The target, a MerR family transcriptional regulator from Pseudomonadota: MKIGELAERTGISVRMLRYYEAEGLLRPTRTGSGYRDFSEADAETAQRIRLLGSAGLNLRTIQQLLPCVQSDHPLFTPCDDLRRILTEQIELFDRRIEILNQSRSILAGFLSSAS

The starting binder, a nanobody: QVQLQESGGGLVQAGGSLRLSCAASGGTISEINMAWFRQAPGKAREFAAGIFAEGSYTDYEDSVKGRFTISRDNAKNTMYLQMNSLKPEDTAVYYCAAVESLNSFAGLEEEDMYYWGKGTQVTVSS

Computed backbone of the complex, before any changes:
Amino acid sequence: MKIGELAERTGISVRMLRYYEAEGLLRPTRTGSGYRDFSEADAETAQRIRLLGSAGLNLRTIQQLLPCVQSDHPLFTPCDDLRRILTEQIELFDRRIEILNQSRSILAGFLSSAS
Amino acid sequence: QVQLQESGGGLVQAGGSLRLSCAASGGTISEINMAWFRQAPGKAREFAAGIFAEGSYTDYEDSVKGRFTISRDNAKNTMYLQMNSLKPEDTAVYYCAAVESLNSFAGLEEEDMYYWGKGTQVTVSS
């Protein structure tokens, strides 16, 4: 499929898809006429990149994880880091949530005192 | 909060060159997506050029591709737009815009941008 169709199907802008390709996360084939041809697997990869990005992983970390989540043969790709990376990211989010909860409680306390 | 200040605008003859600067404060440009938008009189603001925080990818509006070059200097916390072979159609107010890129969700579209400069006028005379 062409990049415009991929953008429509995934909800990811053409500019973002070109960015993913330029950074090596998508690798479409080229036709004899030189235009990009994206597969169904490329669409799944793009959606996975977007999902991982929305979970707070940066592009470099996503690049490290993609071989693990796309591999049909996990014994050939060292994916022991996947669990560790995800756990660390969840712990980082848990700490941020705790800080935000503390801040919210402080403001709520001031609001109660002002009434 | 990130604050953006444009400079380098002015009056130039067609065929000439200008270099716009966008100095950032309150944030680090290596952690933000940045772009230049421009608004000609009586027209909607449009994307001109952009650069992602991560990697080296740059993108350009077709009408400026090959004439404009976007870059950044992390040591000076400043983004630049080198504008060569200027045309009267390039006359516009040029805005620097930015958004944090803590994840790969943020793009370079106008609706993605959270921080905006006040703009700098570029006038290209024929």

The site is largely helical. One target segment presents Arg15, Met16, Arg18, Tyr19, Ala22 and Glu23, and another runs from Gly53 through a loop to Leu59 and Arg60. The nanobody meets both with its CDR2 and CDR3 loops, while its framework Phe47 rests against target Arg15. Numbering is sequential along each chain and follows no antibody scheme.

All structures and binding outcomes here are computational estimates, and none has been measured. Each candidate is compared with the parent sequence, the best design at that point, from which it is made.

## Candidate 1

What happens when the binder's CDR3 takes Ser104 to Leu and Glu109 to Asp?

Result: The calculation disfavors the pair. In the parent sequence, the Ser104 backbone hydrogen-bonds to target Tyr20, and Glu109 forms a salt bridge with target Arg15. Leucine adds nonpolar bulk and aspartate shortens the acid's reach, but the candidate cannot be placed reliably on the target, so the fate of those contacts is unknown.

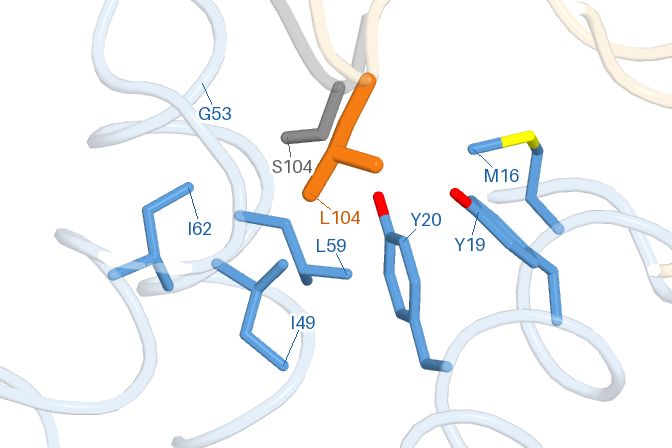
Ser104 to Leu near target Tyr19, Tyr20 and Leu59, with the old side chain gray, the new one orange and target residues blue. Here and below, any dashes link polar atoms that lie close in one sampled model; the description keeps to bonds found in a majority of the models.

## Candidate 2

How do Ser104 to Thr and Glu109 to Met fare at the same positions?

Result: Predicted affinity decreases, and no dependable binding arrangement emerges. Threonine keeps a hydroxyl but branches next to the backbone. Methionine is uncharged and cannot replace the salt bridge to target Arg15, a plausible cost, though either mutation could be responsible.

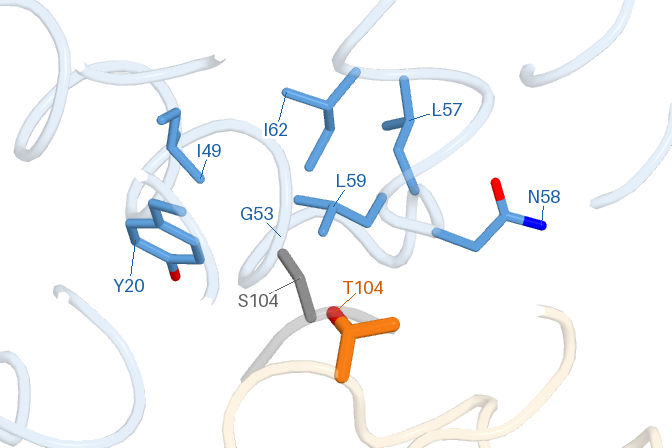
Ser104 to Thr, with target Tyr20, Gly53 and Leu59.

## Candidate 3

What follows from Ile29 to Val in CDR1 and Phe105 to Gly in CDR3?

Result: The candidate scores below the parent sequence. Binder Ile29 has no consistent target contact, and Phe105 only grazes target Arg50 and Ser54. These sparse contacts do not explain the decline, and the new complex is too uncertain to interpret.

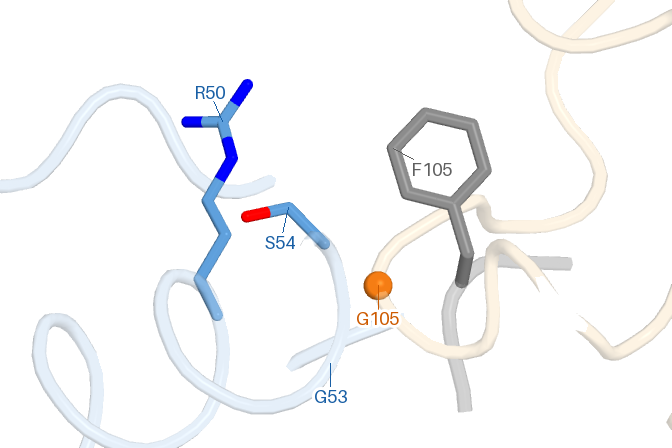
Phe105 to Gly beside target Arg50, Gly53 and Ser54.

## Candidate 4

What if CDR2 carries Tyr57 to Met and Asp59 to Trp?

Result: Predicted affinity falls. Binder Tyr57 lies against target Arg18, Tyr19 and Ala22, while binder Asp59 makes a salt bridge with target Arg15. The mutations remove a flat ring from the first spot and a complementary charge from the second. Either loss could matter, but the candidate's own contacts are unresolved.

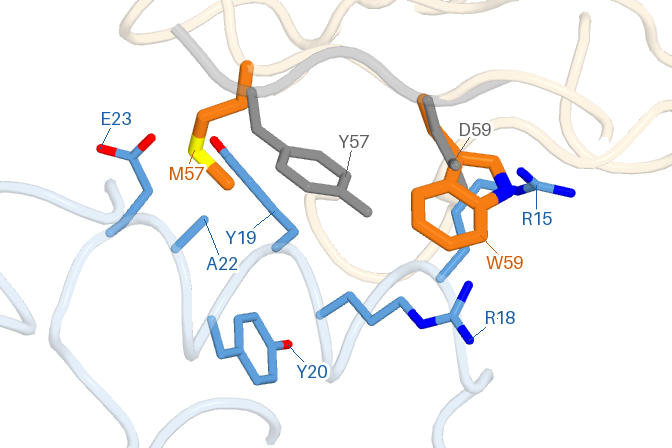
Tyr57 to Met and Asp59 to Trp, overlaid on the earlier design's placement near target Arg15, Arg18, Tyr19 and Ala22.

## Candidate 5

How does the calculation treat Gly55 to His with Ser56 to Asp in CDR2?

Result: It disfavors them and finds no trustworthy placement. Binder Gly55 sits at the edge of target Glu23, to which the binder's Ser56 backbone hydrogen-bonds. A new aspartate may be repelled by that glutamate, and a histidine ring may be hard to accommodate.

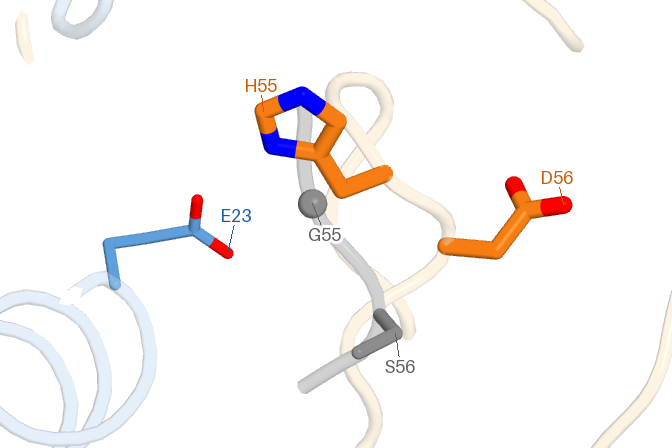
Gly55 to His and Ser56 to Asp next to target Glu23.

## Candidate 6

What comes of pairing Asp59 to Trp in CDR2 with Ser104 to Ile in CDR3?

Result: This pair scores below the parent sequence. Tryptophan again removes an acid that pairs with target Arg15, while isoleucine adds branched bulk where the binder's backbone bonds to target Tyr20. With the bound geometry uncertain, lost attraction and crowding remain only possibilities.

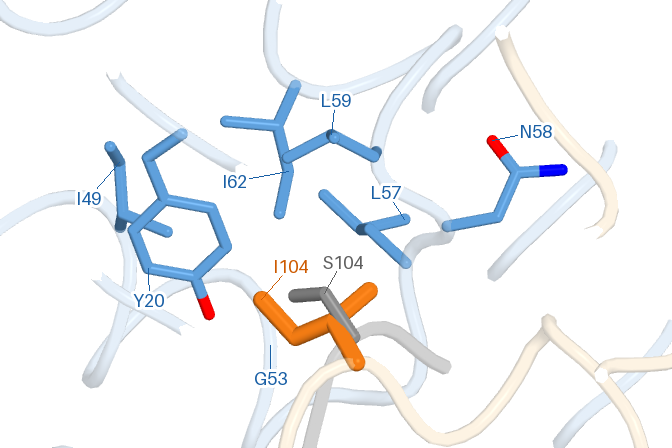
Ser104 to Ile among target Tyr20, Ile49 and Leu59.

## Candidate 7

What is the effect of Phe52 to Arg in CDR2 and Leu108 to Val in CDR3?

Result: Predicted affinity drops. Binder Phe52 nestles against target Met16 and Tyr19, and binder Leu108 leans on target Arg15. Arginine brings positive charge to a nonpolar contact near the target's own arginines, and valine has less reach than leucine. Both are possible penalties, although there is no reliable model of the complex to check.

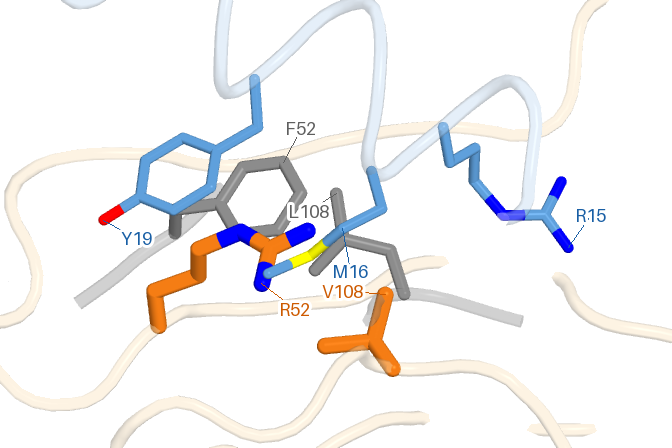
Phe52 to Arg and Leu108 to Val, with target Arg15, Met16 and Tyr19.

## Candidate 8

Where do Glu109 to Asp and Met113 to Lys, both in CDR3, leave the design?

Result: It scores below the parent sequence, with no clear binding orientation. Aspartate retains the charge that Glu109 offers target Arg15, and binder Met113 has no lasting target contact, so the contacts leave the outcome unexplained.

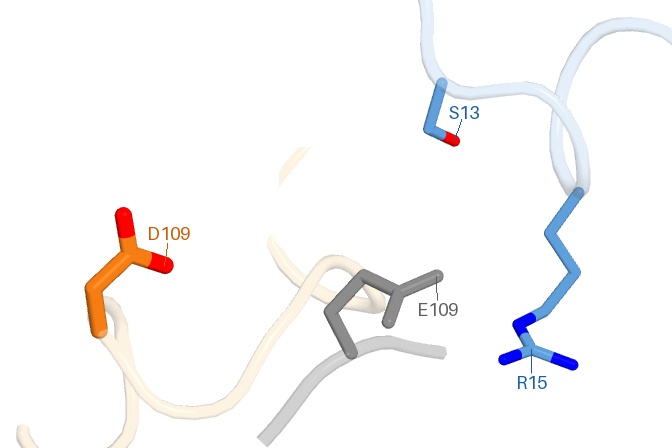
Glu109 to Asp, overlaid on the earlier design's placement beside target Ser13 and Arg15.

## Candidate 9

What happens with the neighboring CDR3 mutations Leu108 to Ile and Glu109 to Asp?

Result: Predicted affinity increases, and both mutations enter the parent sequence. Ile108 still rests on target Arg15, while Asp109 keeps the salt bridge to it and adds a hydrogen bond to target Ser13. Elsewhere, binder Asp59 gains a salt bridge with target Arg18, and Ser104 bonds to the backbone of target Leu59.

The shorter acid seems to fit this polar patch. Yet Asp109 also appears in disfavored candidates 1 and 8, so any benefit depends on what accompanies it.

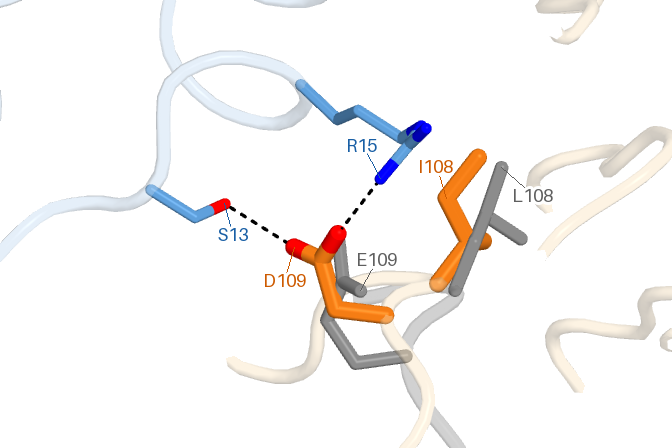
Leu108 to Ile and Glu109 to Asp at target Ser13 and Arg15.

## Candidate 10

How do Asn103 to Ile and Ser104 to Phe fare in CDR3?

Result: They are disfavored by the calculation. In the parent sequence, Asn103 and Ser104 hydrogen-bond to the target backbone at Gly56 and Leu59, respectively. Ile103 makes no persistent contact, Phe104 lies against target Gly53 and Asn58, and binder Glu54 loses its packing against that asparagine. The new nonpolar contact apparently does not repay the lost hydrogen bonds.

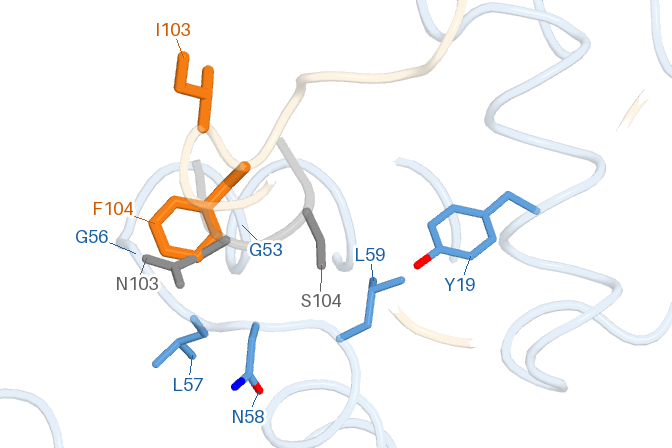
Asn103 to Ile and Ser104 to Phe near target Gly53, Gly56, Asn58 and Leu59.

## Candidate 11

What if Gly55 to Thr in CDR2 is combined with Phe105 to Gly in CDR3?

Result: The calculation favors this candidate, which becomes the parent sequence. Where glycine only skims the target, Thr55 hydrogen-bonds to target Tyr19 and fits against Tyr19 and Glu23. Gly105 gives up the ring's packing against target Arg50 and Ser54. Binder Glu54 also loses its backbone bond to target Tyr19, and binder Tyr57 and Asp59 stop packing against target Arg18 and Arg15, respectively.

Threonine's hydroxyl and methyl plausibly outweigh these losses, but its contribution cannot be separated from that of Gly105.

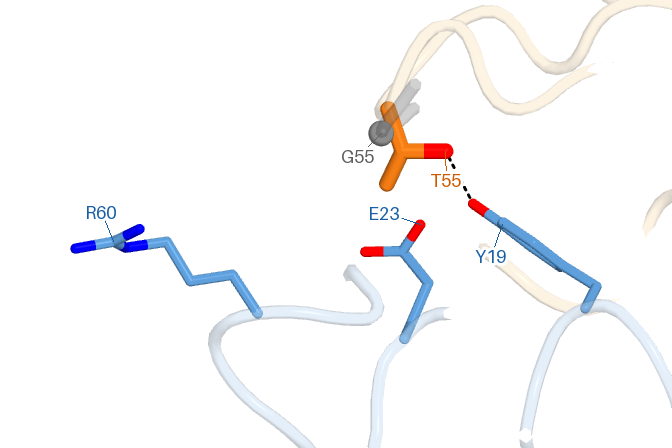
Gly55 to Thr with target Tyr19, Glu23 and Arg60.

## Candidate 12

What follows from Thr55 to Phe in CDR2 and Ile108 to Asp in CDR3?

Result: Predicted affinity decreases sharply, and the binder sits differently on the target. Phe55 lacks threonine's hydrogen bond to target Tyr19 and occupies a largely nonpolar patch including target Met16, Tyr20, Ile49, Leu59 and Ile62. Asp108 forms a salt bridge with target Arg15. These contacts look attractive individually, but they seem to come at the expense of the overall fit.

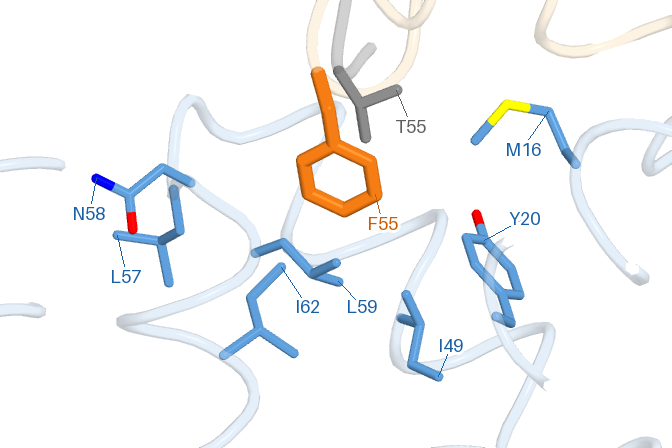
Thr55 to Phe near target Met16, Tyr20, Ile49 and Leu59, with the old binder overlaid on the new placement.

## Candidate 13

How does the design respond to Leu102 to Ile and Asn103 to Ser in CDR3?

Result: It scores about level with the parent sequence, which is retained. Either side chain at binder position 102 just brushes target Gly56. Ser103 trades asparagine's packing against target Gly53 and Gly56 for a hydrogen bond to the Gly53 backbone, perhaps an even exchange.

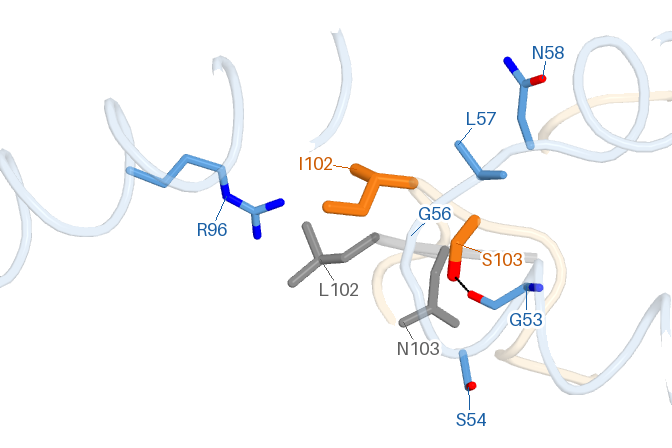
Leu102 to Ile and Asn103 to Ser beside target Gly53, Gly56 and Arg96.

## Candidate 14

What comes of Thr55 to Ser in CDR2 with Ser104 to Val in CDR3?

Result: The candidate scores far below the parent sequence. Ser55 hydrogen-bonds to target Glu23 but loses threonine's hold on target Tyr19. Ser104, which in this parent bonds to the target's Leu57 backbone and lies against its Asn58 and Leu59, gives way to a valine resting on target Ser54. Binder Glu54 also loses its contacts with target Asn58 and Leu59. Both binder loops thus let go of the same target stretch, which may explain the size of the drop.

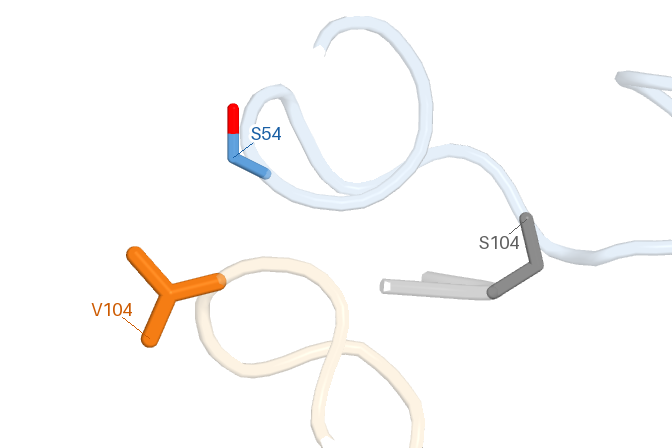
Ser104 to Val by target Ser54, with the old binder overlaid on the new placement.

## Candidate 15

What is the effect of Glu100 to Arg and Ser101 to Pro in CDR3?

Result: Predicted affinity rises, and both mutations are carried forward. Neither position makes sustained contact with the target, before or after. Binder Ser104 gains a hydrogen bond to the backbone of target Gly56 while ceasing to pack against target Leu59, and Asn103 loses its packing against target Gly53 and Gly56. Proline may restrain the loop in a useful shape, but the contacts alone do not account for the gain.

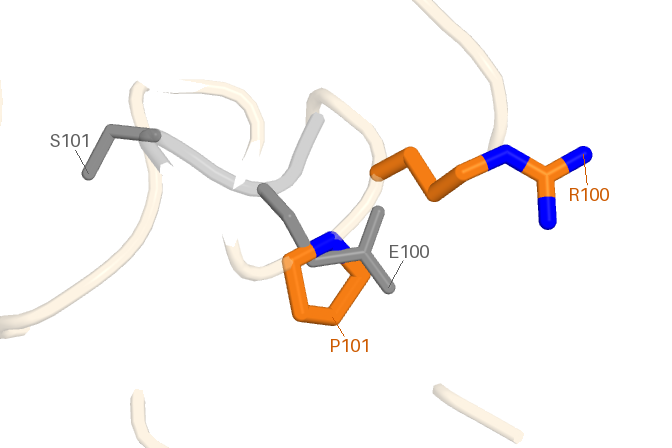
Glu100 to Arg and Ser101 to Pro, with the old binder overlaid on the new placement and no target residue close enough to draw.

## Candidate 16

How do Phe52 to Met in CDR2 and Asp109 to Glu in CDR3 fare?

Result: The calculation disfavors them. Met52 meets the same target Met16 and Tyr19 as phenylalanine. Glu109 keeps the bonds to target Ser13 and Arg15 and adds packing there, and binder Asp59 regains contact with Arg15. The contacts offer no clear cause, although both new side chains are more flexible and may cost more to hold still.

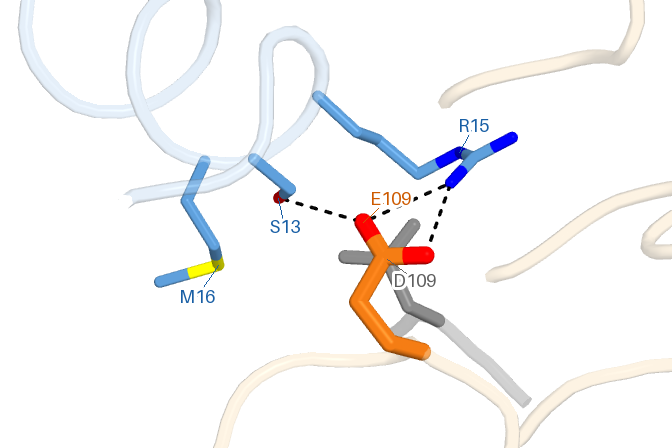
Asp109 to Glu with target Ser13, Arg15 and Met16.

## Candidate 17

What if CDR3 takes Leu102 to Val and Ser104 to Leu?

Result: Predicted affinity decreases. Leu102 reaches target Arg96 in the parent sequence, whereas the shorter valine only grazes target Gly53. Leu104 settles against target Tyr19, Leu59 and Ile62 but forfeits serine's hydrogen bonds to the target backbone at Gly56 and Leu57. Those bonds may be worth more than the added packing.

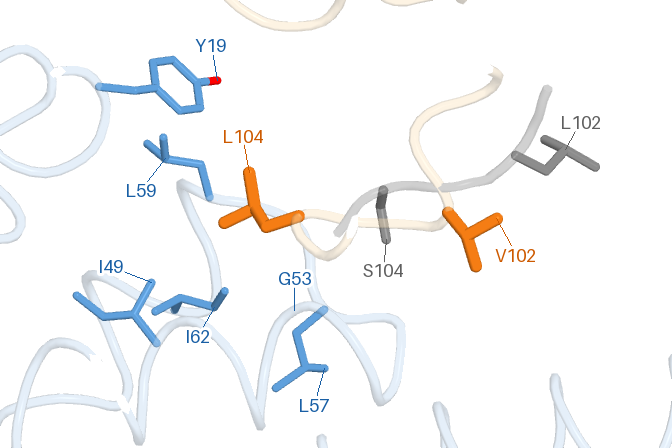
Leu102 to Val and Ser104 to Leu near target Tyr19, Gly53, Leu59 and Ile62, with the old binder overlaid on the new placement.

## Candidate 18

What happens when Ser104 to Leu comes with Thr28 to Ala in CDR1?

Result: The candidate scores below the parent sequence. Binder position 28 has no regular target contact in either form. Leu104 loses the bonds to target Gly56 and Leu57 and makes only glancing contact with target Gly53. Losing serine is the likelier cause, though an indirect effect of Ala28 is not excluded.

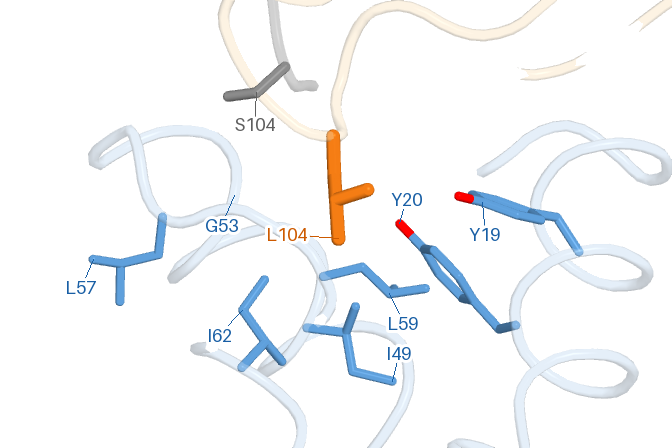
Ser104 to Leu near target Gly53, Leu57 and Leu59, with the old binder overlaid on the new placement.

## Which design comes out best?

Candidate 15 scores far above the starting design, and its predicted interface is moderately confident. It carries Gly55 to Thr, Glu100 to Arg, Ser101 to Pro, Phe105 to Gly, Leu108 to Ile and Glu109 to Asp.

Its sequence: QVQLQESGGGLVQAGGSLRLSCAASGGTISEINMAWFRQAPGKAREFAAGIFAETSYTDYEDSVKGRFTISRDNAKNTMYLQMNSLKPEDTAVYYCAAVRPLNSGAGIDEEDMYYWGKGTQVTVSS

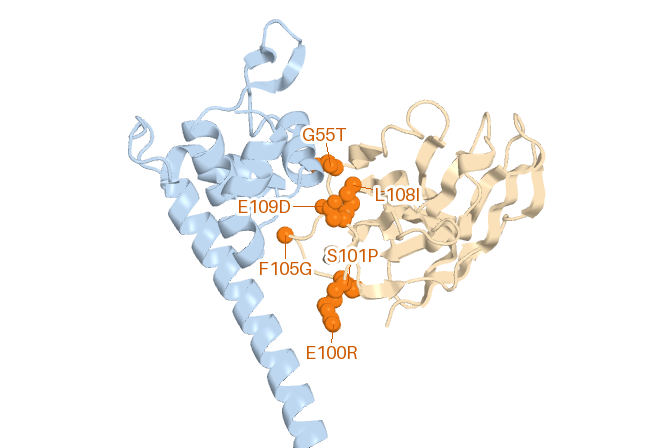
The whole final complex, with the target pale blue, the binder pale orange and side chains that differ from the start as orange spheres.

## What does this target want from a binder?

Every candidate changes two residues, so preferences at single positions are inferences. Around the target's arginines, the predictions favor acids supported by nonpolar packing. Binder Asp109 engages target Ser13 and Arg15, binder Asp59 pairs with target Arg18, and binder Phe47 and Ile108 lie against Arg15.

Around target Tyr19, they favor aromatic rings at binder positions 52 and 57 and a compact threonine at 55 that both packs and hydrogen-bonds. Along the target's backbone, they favor polar partners: binder Glu54 for target Leu59 and Arg60, and a small Ser104 for target Gly56 and Leu57. Binder Leu102 adds packing against target Arg96.

The clearest thing to avoid is enlarging binder Ser104, since every candidate with Thr, Val, Ile, Leu or Phe there is disfavored. The predictions also lean against rings at binder position 55, replacing Phe52 or Tyr57, and removing the acids at 59 and 109. Across this site, they tend to favor keeping well-placed hydrogen bonds over trading them for nonpolar bulk.